The target was the flagellar motor switch protein FliN from Xanthomonadaceae.

Target sequence: MVAESNPVARDYEMFGHVKVTLVAEVGKAELTIDEVLSLKADNIVTLNEPSEAIVTLLLNGKALARGELLAVGDTLGVRIVEIL

Starting minibinder sequence: SLRRAIVLAVREVARAFVRRFRFILRRFPGLEDAPLIVGSHMTVKDKDGNVLFSASVEIPRPRDVTEESVERQLREEVEKL

The predicted pose of the binder on its target:
């Protein structure tokens, strides 16, 4: 086990070299037990998202931001619309 | 049974998730090849707000987001009930 001993101020110049993986959460389904028990084949479930182009960016399961996906040249970008 | 009902709900949630993701792909076709983990989450709650079932999906490549791959991950959590 590696002990954590570095204060935040000493780690600032190292933050730019740390690579993290973000998850683009494209929707959440929240159901009540009554809804689950009443589901039949071909029922429609909706996701809790106000816009079809909005995603939630997660780091280690923690929601950091909501953003709109967009193309940036030949790469993918996210325009942040809300910091969480 | 409750388990069978949750299995049906898992299938319908997977369809909804993939439908939404396919709509996003039409707007951003380069996303299919992006180095991006695509996620979703499902919860089932009782009338008091207690969580009875919770499952997360993380698909490492957008190209691999299918009803089968999403359902498979959600069903893995059903095995824990």
């Amino acid at each position: 086990m590696v002990a954590e001993s570095n204060p935040v101020a000493r780690d600032y110049e190292m933050f730019g070299h740390v690579k993290v993986t973000l998850v683009a959460e494209v929707g959440k389904a929240e159901l009540t037990i009554d809804e689950v028990l009443s589901l039949k084949a071909d029922n429609i479930v909706t996701l809790n998202e106000p816009s079809e182009a909005i995603v939630t960016l997660l780091l280690n399961g923690k929601a950091l931001a909501r953003g709109e996906l967009l193309a940036v040249g030949d790469t993918l970008g996210v325009r942040i619309v809300e910091i969480l | 049974s409750l388990r069978r009902a949750i299995v049906l709900a898992v299938r319908e949630v997977a369809r909804a998730f993939v439908r939404r993701f396919r709509f996003i792909l039409r707007r951003f076709p380069g996303l299919e090849d992006a180095p991006l983990i695509v996620g979703s989450h499902m919860t089932v709650k009782d009338k008091d707000g207690n969580v009875l079932f919770s499952a997360s999906v993380e698909i490492p490549r957008p190209r691999d987001v299918t009803e089968e791959s999403v359902e498979r991950q959600l069903r893995e959590e059903v095995e824990k009930l």

All structures and effects on binding were computational predictions, not measurements.

## Mutant 1

Predicted target affinity was lower for I37D/S40V/M42L than for the starting design, which was retained. In the binder's first strand, Ile37 had packed against target Thr21 and Val23, while Ser40 and Met42 made only marginal contact. The mutant could not be placed reliably. A charge beside nonpolar target Val23 may have been unfavorable, but the three effects were not separated.

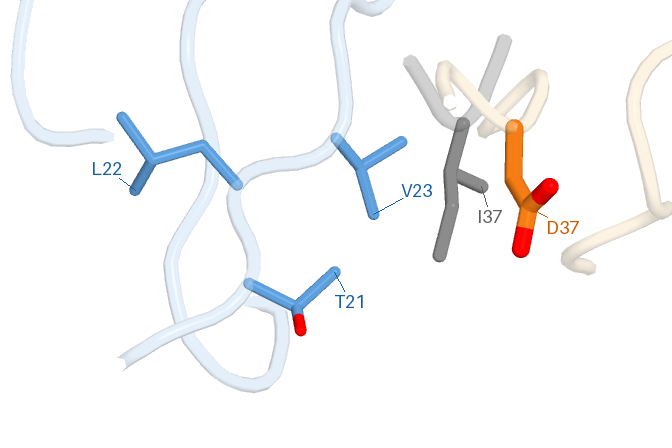
I37D overlaid on the earlier design's pose, with the old side chain in gray, the new one in orange and target Thr21, Leu22 and Val23 in blue. Dashes in these pictures mark polar contacts in a single prediction; only those that persist from model to model count as bonds in the text.

## Mutant 2

The modelled affinity of E12V/A34S appeared higher than that of the starting design, and both mutations were carried forward. In the binder's first helix, Val12 lay against target Val45 as glutamate had, plausibly suiting that nonpolar neighbor better. Binder Leu8 and Arg15 gained contacts with target Ala41, while loop residue 34 lost its contact with target Leu76. Neither mutation was tested alone.

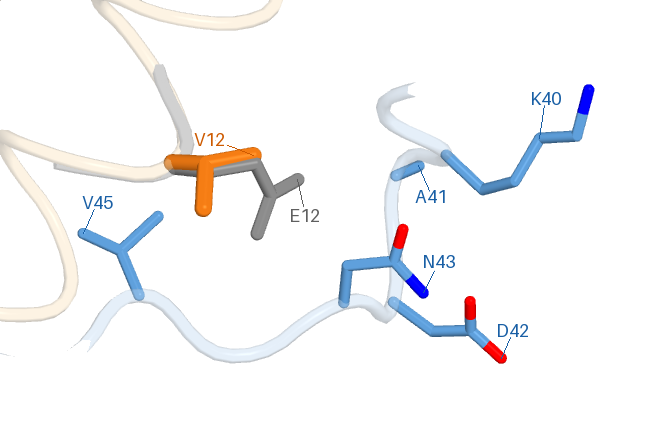
E12V with target Ala41, Asn43 and Val45.

## Mutant 3

With S40A, the binder's predicted hold on the target was much stronger, and the mutation was kept. Both serine and alanine at this first-strand position only grazed the target around Glu25 and Gly27, so direct contacts did not explain the gain. Alanine may have avoided the cost of partly burying a hydroxyl group. Elsewhere, binder Leu2 and Phe21 gained packing against target Ile33 and Val26, respectively.

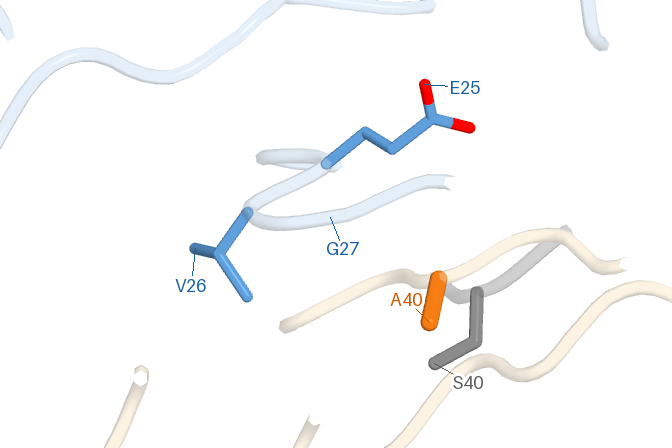
S40A with target Glu25, Val26 and Gly27.

## Mutant 4

A9G/F21I/L36Q was predicted to compromise binding severely and was not kept. Binder helix residues Ala9 and Phe21 had rested on target Val36 and Val26, respectively, and loop residue Leu36 on target Ala24 and Leu76. All three replacements made only glancing contact. Glycine can destabilize a helix and glutamine is a poor match for a nonpolar patch, so several causes were plausible.

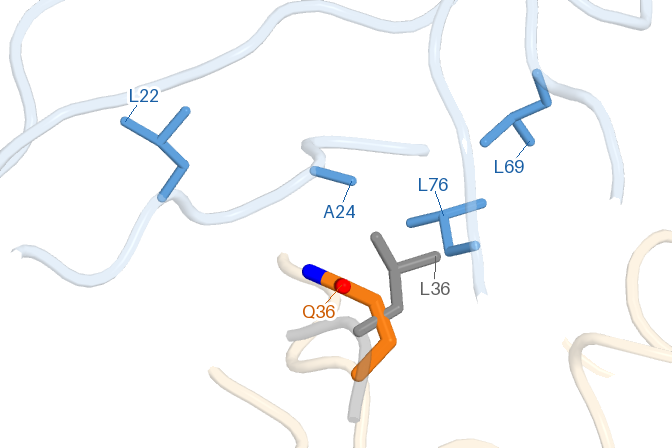
L36Q with target Leu22, Ala24, Leu69 and Leu76.

## Mutant 5

In terms of predicted binding, R27I/L52S was a large step backward from the best design so far and was dropped. Binder Arg27, in the first helix, had brushed target Glu52 and Ala53, and Leu52, in the second strand, had packed against target Ile33. No dependable bound structure emerged. Losing either the positive charge near target Glu52 or the nonpolar cover on Ile33 could have contributed.

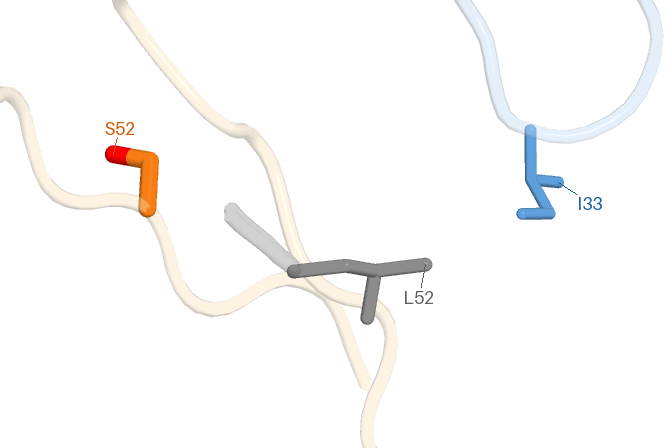
L52S overlaid on the earlier design's pose, with target Ile33.

## Mutant 6

L52V was predicted to bind on par with the best design so far and was not adopted. Valine preserved the contact with target Ile33, although binder Leu2 lost its own contact there. A smaller nonpolar side chain therefore seemed sufficient at binder position 52.

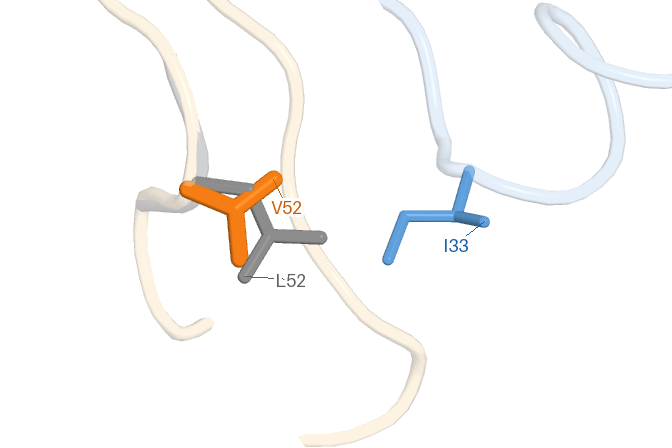
L52V with target Ile33.

## Mutant 7

For V12L, computed target affinity was similar to that of the best design so far, and valine stayed. Leucine reached beyond target Val45 to Leu39 and Asn43, but binder Arg15 lost its hydrogen bonds to the target backbone at Ala41 and Asn43. The added packing and lost bonds may have offset each other.

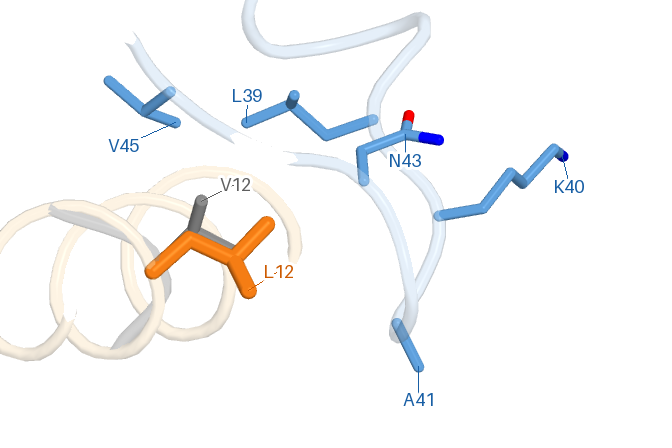
V12L with target Leu39, Ala41, Asn43 and Val45.

## Mutant 8

The predicted affinity of K45R appeared far lower than that of the best design so far, so lysine was retained. At this first-strand position, both residues formed the same backbone hydrogen bonds with target Leu31 and Ile33. Farther away, binder Ile24 and Leu31 lost contact with target Ala53 and Ala71, respectively, while other contacts formed. These shifts did not clearly explain so large a loss.

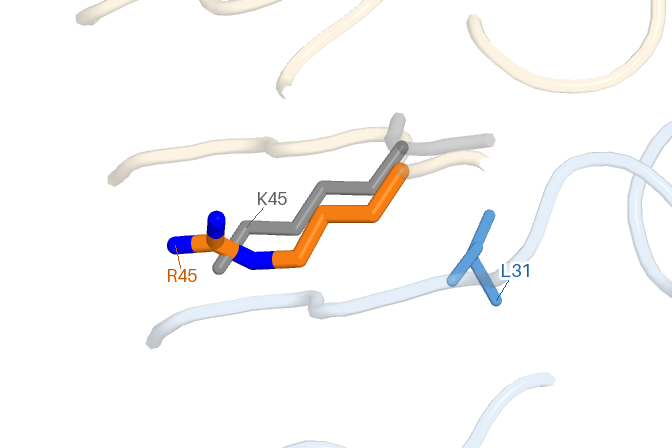
K45R with target Leu31.

## Mutant 9

In the L8F mutant, the binder's modelled hold on the target was much weaker, and the mutation was discarded. Phenylalanine met the same target loop residues as leucine: Leu39, Lys40 and Ala41. Along the same binder helix, however, Phe21 and Ile24 lost their packing against target Val26 and Ala53, respectively. The bulkier ring may have altered how the helix was seated.

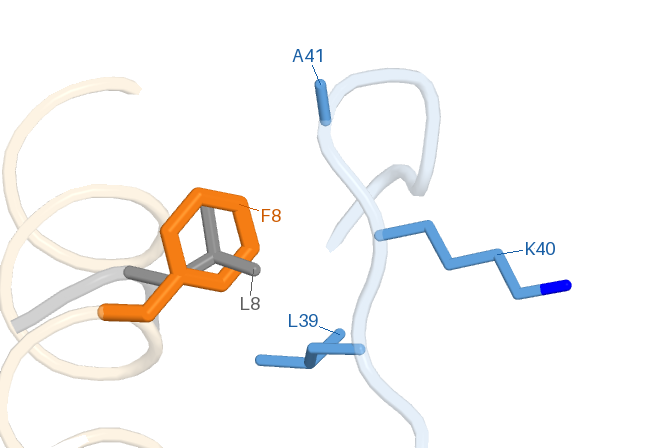
L8F with target Leu39, Lys40 and Ala41.

## Mutant 10

Introducing A9F/R20V/G39R was predicted to impair binding greatly, and the mutant was set aside. Binder Ala9 had packed against target Val36, Arg20 had hydrogen-bonded to the backbone of target Val26 and Glu49, and Gly39 had paired with target Ala24 and Val26. The mutant's placement was uncertain. Valine cannot form arginine's side-chain bonds, and large residues at positions 9 and 39 may have crowded the interface.

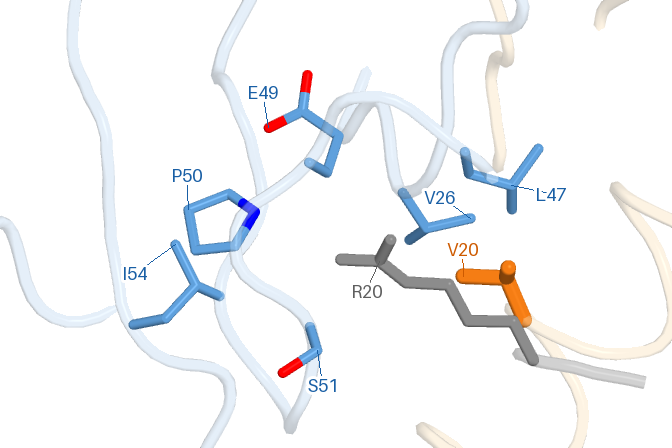
R20V overlaid on the earlier design's pose, with target Val26, Leu47 and Glu49.

## Mutant 11

For computed binding, I24K/I37V was a major setback relative to the best design so far and was not kept. Binder Ile24 had contacted target Ala53 from the first helix, and Ile37 had contacted target Val23 from the first strand. No reliable complex was obtained. Lysine in a nonpolar contact seemed the likelier cause, although shortening residue 37 could also have mattered.

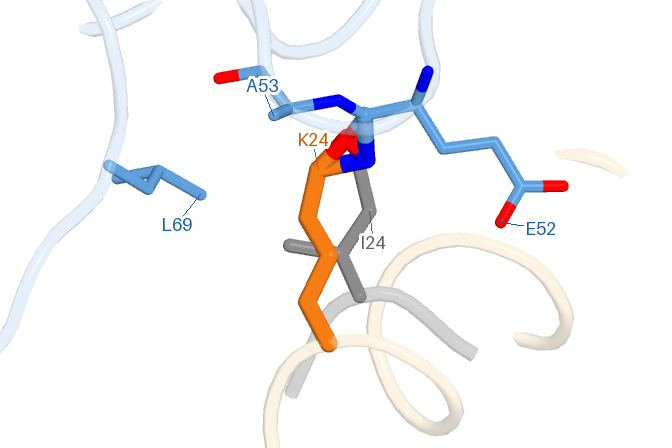
I24K with target Glu52, Ala53 and Leu69.

## Mutant 12

V12L/F21I/I24L was predicted to bind more tightly than the best design so far, and all three helix mutations were carried forward. Binder Leu24 packed against target Val26 and Leu69 instead of Ala53, while Ile21 largely gave up phenylalanine's contact with Val26. Binder Leu12 exchanged target Val45 for Leu39 and Asn43. Because V12L alone had been neutral, repacking around target Val26 was a plausible source of the gain, though positions 21 and 24 were not isolated.

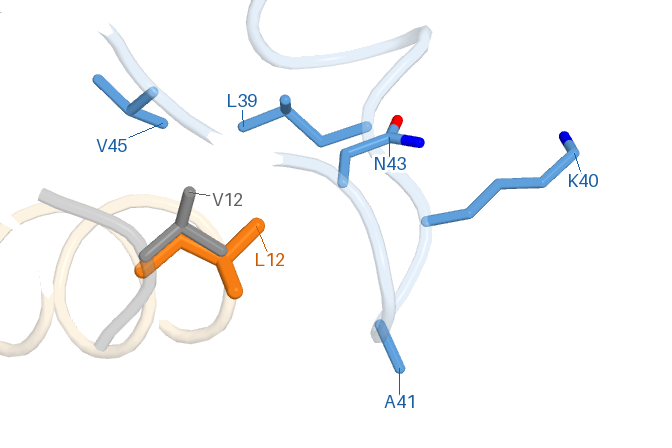
V12L with target Leu39, Asn43 and Val45.

## Mutant 13

Expected target affinity was lower for L12A/L36I than for the best design so far, and both leucines stayed. Binder Ala12 touched target Val45 instead of Leu39 and Asn43, and nearby binder Leu8 lost contact with target Leu39 and Lys40. In the binder loop, Ile36 traded target Leu57 for Val23. Altered nonpolar packing at either site could have accounted for the decline.

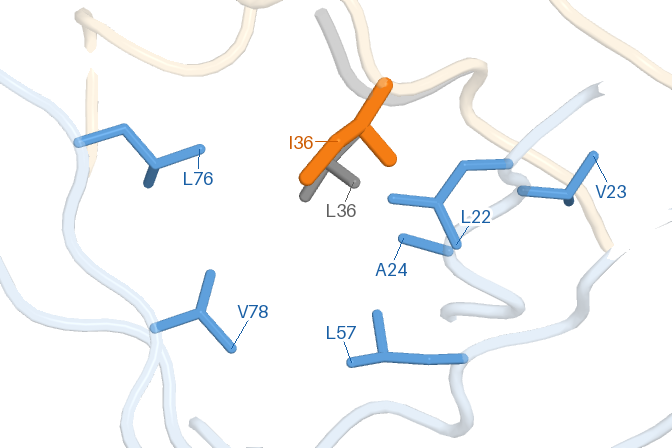
L36I with target Leu22, Val23, Ala24 and Leu57.

## Mutant 14

L31P/I37P/V38L appeared to have lower modelled affinity than the best design so far and was dropped. Binder Pro37, lacking an amide hydrogen, lost the backbone bond to target Leu22, along with packing against Thr21. Binder Pro31 gained contact with target Asp74 and Thr75 but may have strained the second helix, while Leu38 kept valine's contact with target Val26. Weaker strand pairing was one possible cause.

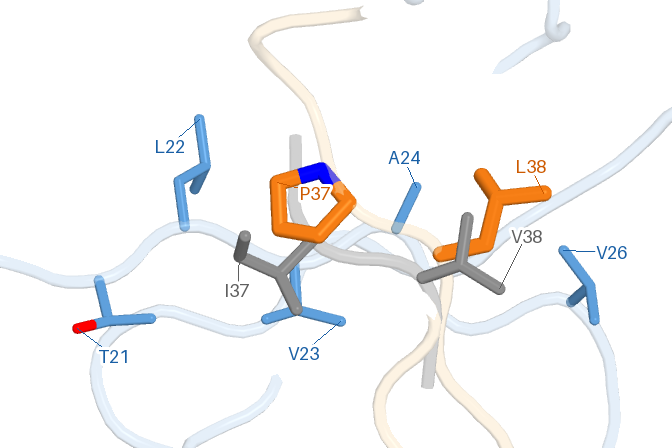
I37P/V38L with target Thr21, Leu22, Val23, Ala24 and Val26.

## Mutant 15

With K45I, the binder's predicted hold on the target was essentially unchanged, and lysine stayed. Isoleucine kept the backbone bonds to target Leu31 and Ile33 and added packing against Thr32. A positive charge thus seemed unnecessary at binder position 45, and the earlier loss may have been particular to arginine.

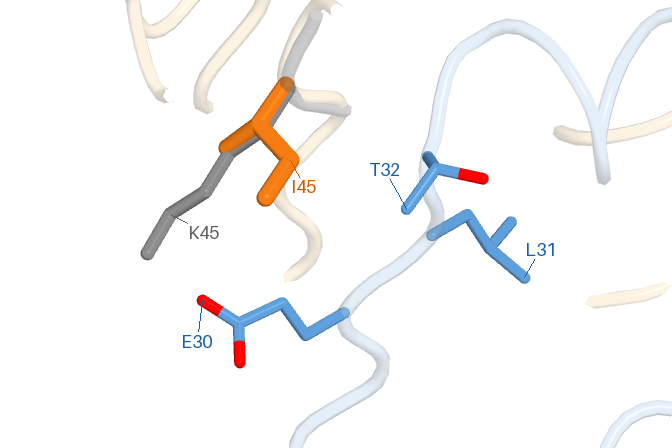
K45I with target Glu30, Leu31 and Thr32.

## Mutant 16

R27K/T43L was expected to leave binding about the same and was not adopted. Binder Lys27 lost the salt bridge that arginine had made with target Glu52. In the first strand, Leu43 retained threonine's backbone bonds to target Ala29 and Leu31 and added contact with Glu30. The two effects were either small or compensating.

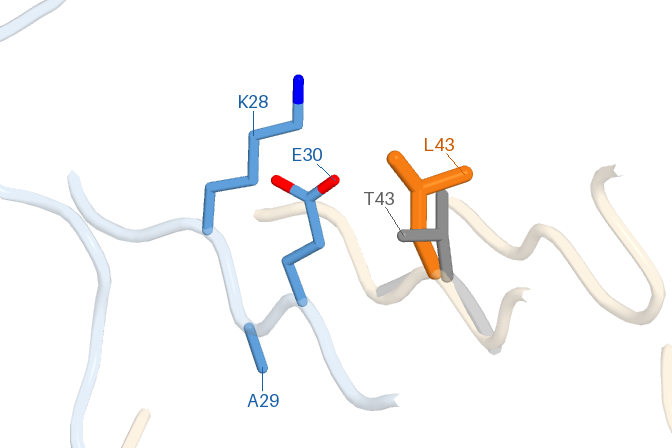
T43L with target Lys28, Ala29 and Glu30.

## Mutant 17

In terms of predicted binding, E58D was neither a gain nor a loss, and glutamate was retained. Both acidic side chains only skimmed target Val23 from the binder's second strand, consistent with a peripheral position where length mattered little.

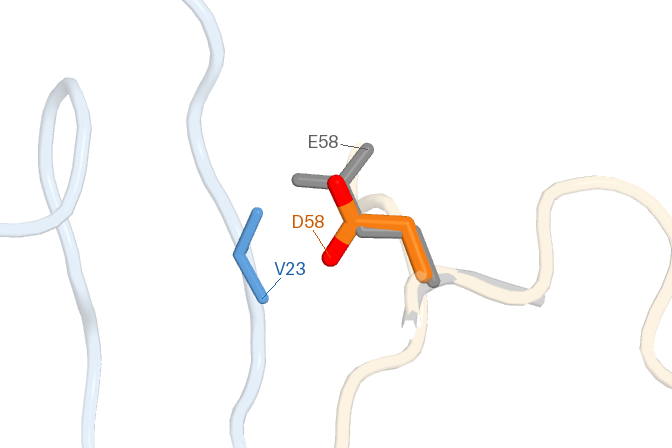
E58D with target Val23.

## Mutant 18

L12V/F23R/H41S was computed to be roughly level with the best design so far and was not kept. Binder Arg23 added a salt bridge to the existing helix contact with target Glu52, and strand residue Ser41 added a hydrogen bond to target Glu25 while preserving backbone pairing. Binder Val12 exchanged target Asn43 for Ala41 and Val45. Packing lost at binder Leu8, Val13 and Ala16, or the cost of desolvation, may have cancelled the polar gains.

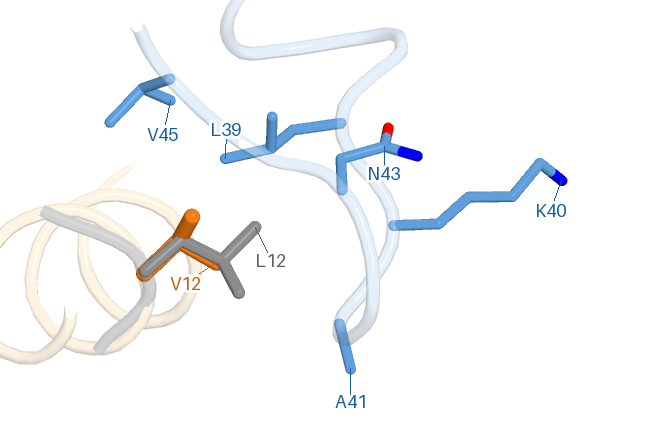
L12V with target Leu39, Ala41, Asn43 and Val45.

## Mutant 19

For L12V alone, predicted target affinity was similar to that of the best design so far, and leucine stayed. Valine contacted target Ala41 and Val45 instead of Leu39 and Asn43, and binder Arg15 regained its bonds to the backbone of target Ala41 and Asn43. As in mutant 7, the two arrangements appeared equivalent.

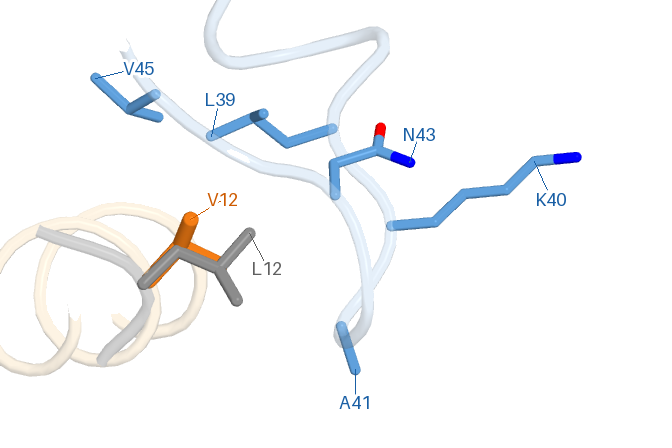
L12V with target Leu39, Lys40, Ala41, Asn43 and Val45.

## Overall best design and target preferences

Mutant 12 was the best design overall. It carried E12L/F21I/I24L/A34S/S40A relative to the starting design and was predicted to bind far better, with a confidently modelled interface.

Final sequence: SLRRAIVLAVRLVARAFVRRIRFLLRRFPGLEDSPLIVGAHMTVKDKDGNVLFSASVEIPRPRDVTEESVERQLREEVEKL

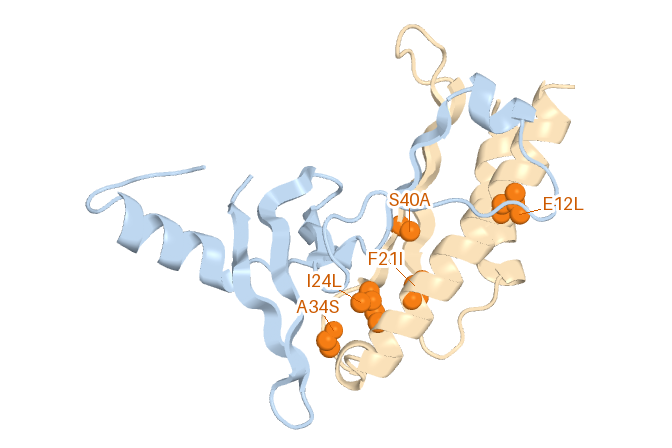
The whole final complex, with the target in pale blue, the binder in pale orange and side chains that differ from the start as orange spheres.

The predictions favored a binder strand whose residues 37, 39, 41, 43 and 45 paired with the target backbone between Leu22 and Ile33. Alanine in place of serine at binder position 40 gave the only gain traced to a single mutation. Ile37 and Gly39 were best left in place, judging from combined mutants, whereas positions 41, 43 and 45 accepted some substitutions.

They also favored nonpolar packing from the binder's first helix: Leu8 and either leucine or valine at position 12 against the target loop from Leu39 to Val45, a small Ala9 against target Val36, and Leu24, introduced with Ile21, against target Val26 and Leu69. Binder Arg20 supplied hydrogen bonds to the target backbone, while Phe17, Phe28 and Leu36 packed broadly. Leucine or valine at binder position 52 covered target Ile33.

The clearest substitutions to avoid in the binder were phenylalanine at 8 and arginine at 45. With less certainty, because they came in combinations, the predictions also disfavored polar or charged residues at 24, 36, 37 and 52, proline in the pairing strand, bulk at 9 and 39, and removal of Arg20. Extra polar contacts with target Glu25 and Glu52 brought no net predicted benefit in the mutant that formed them.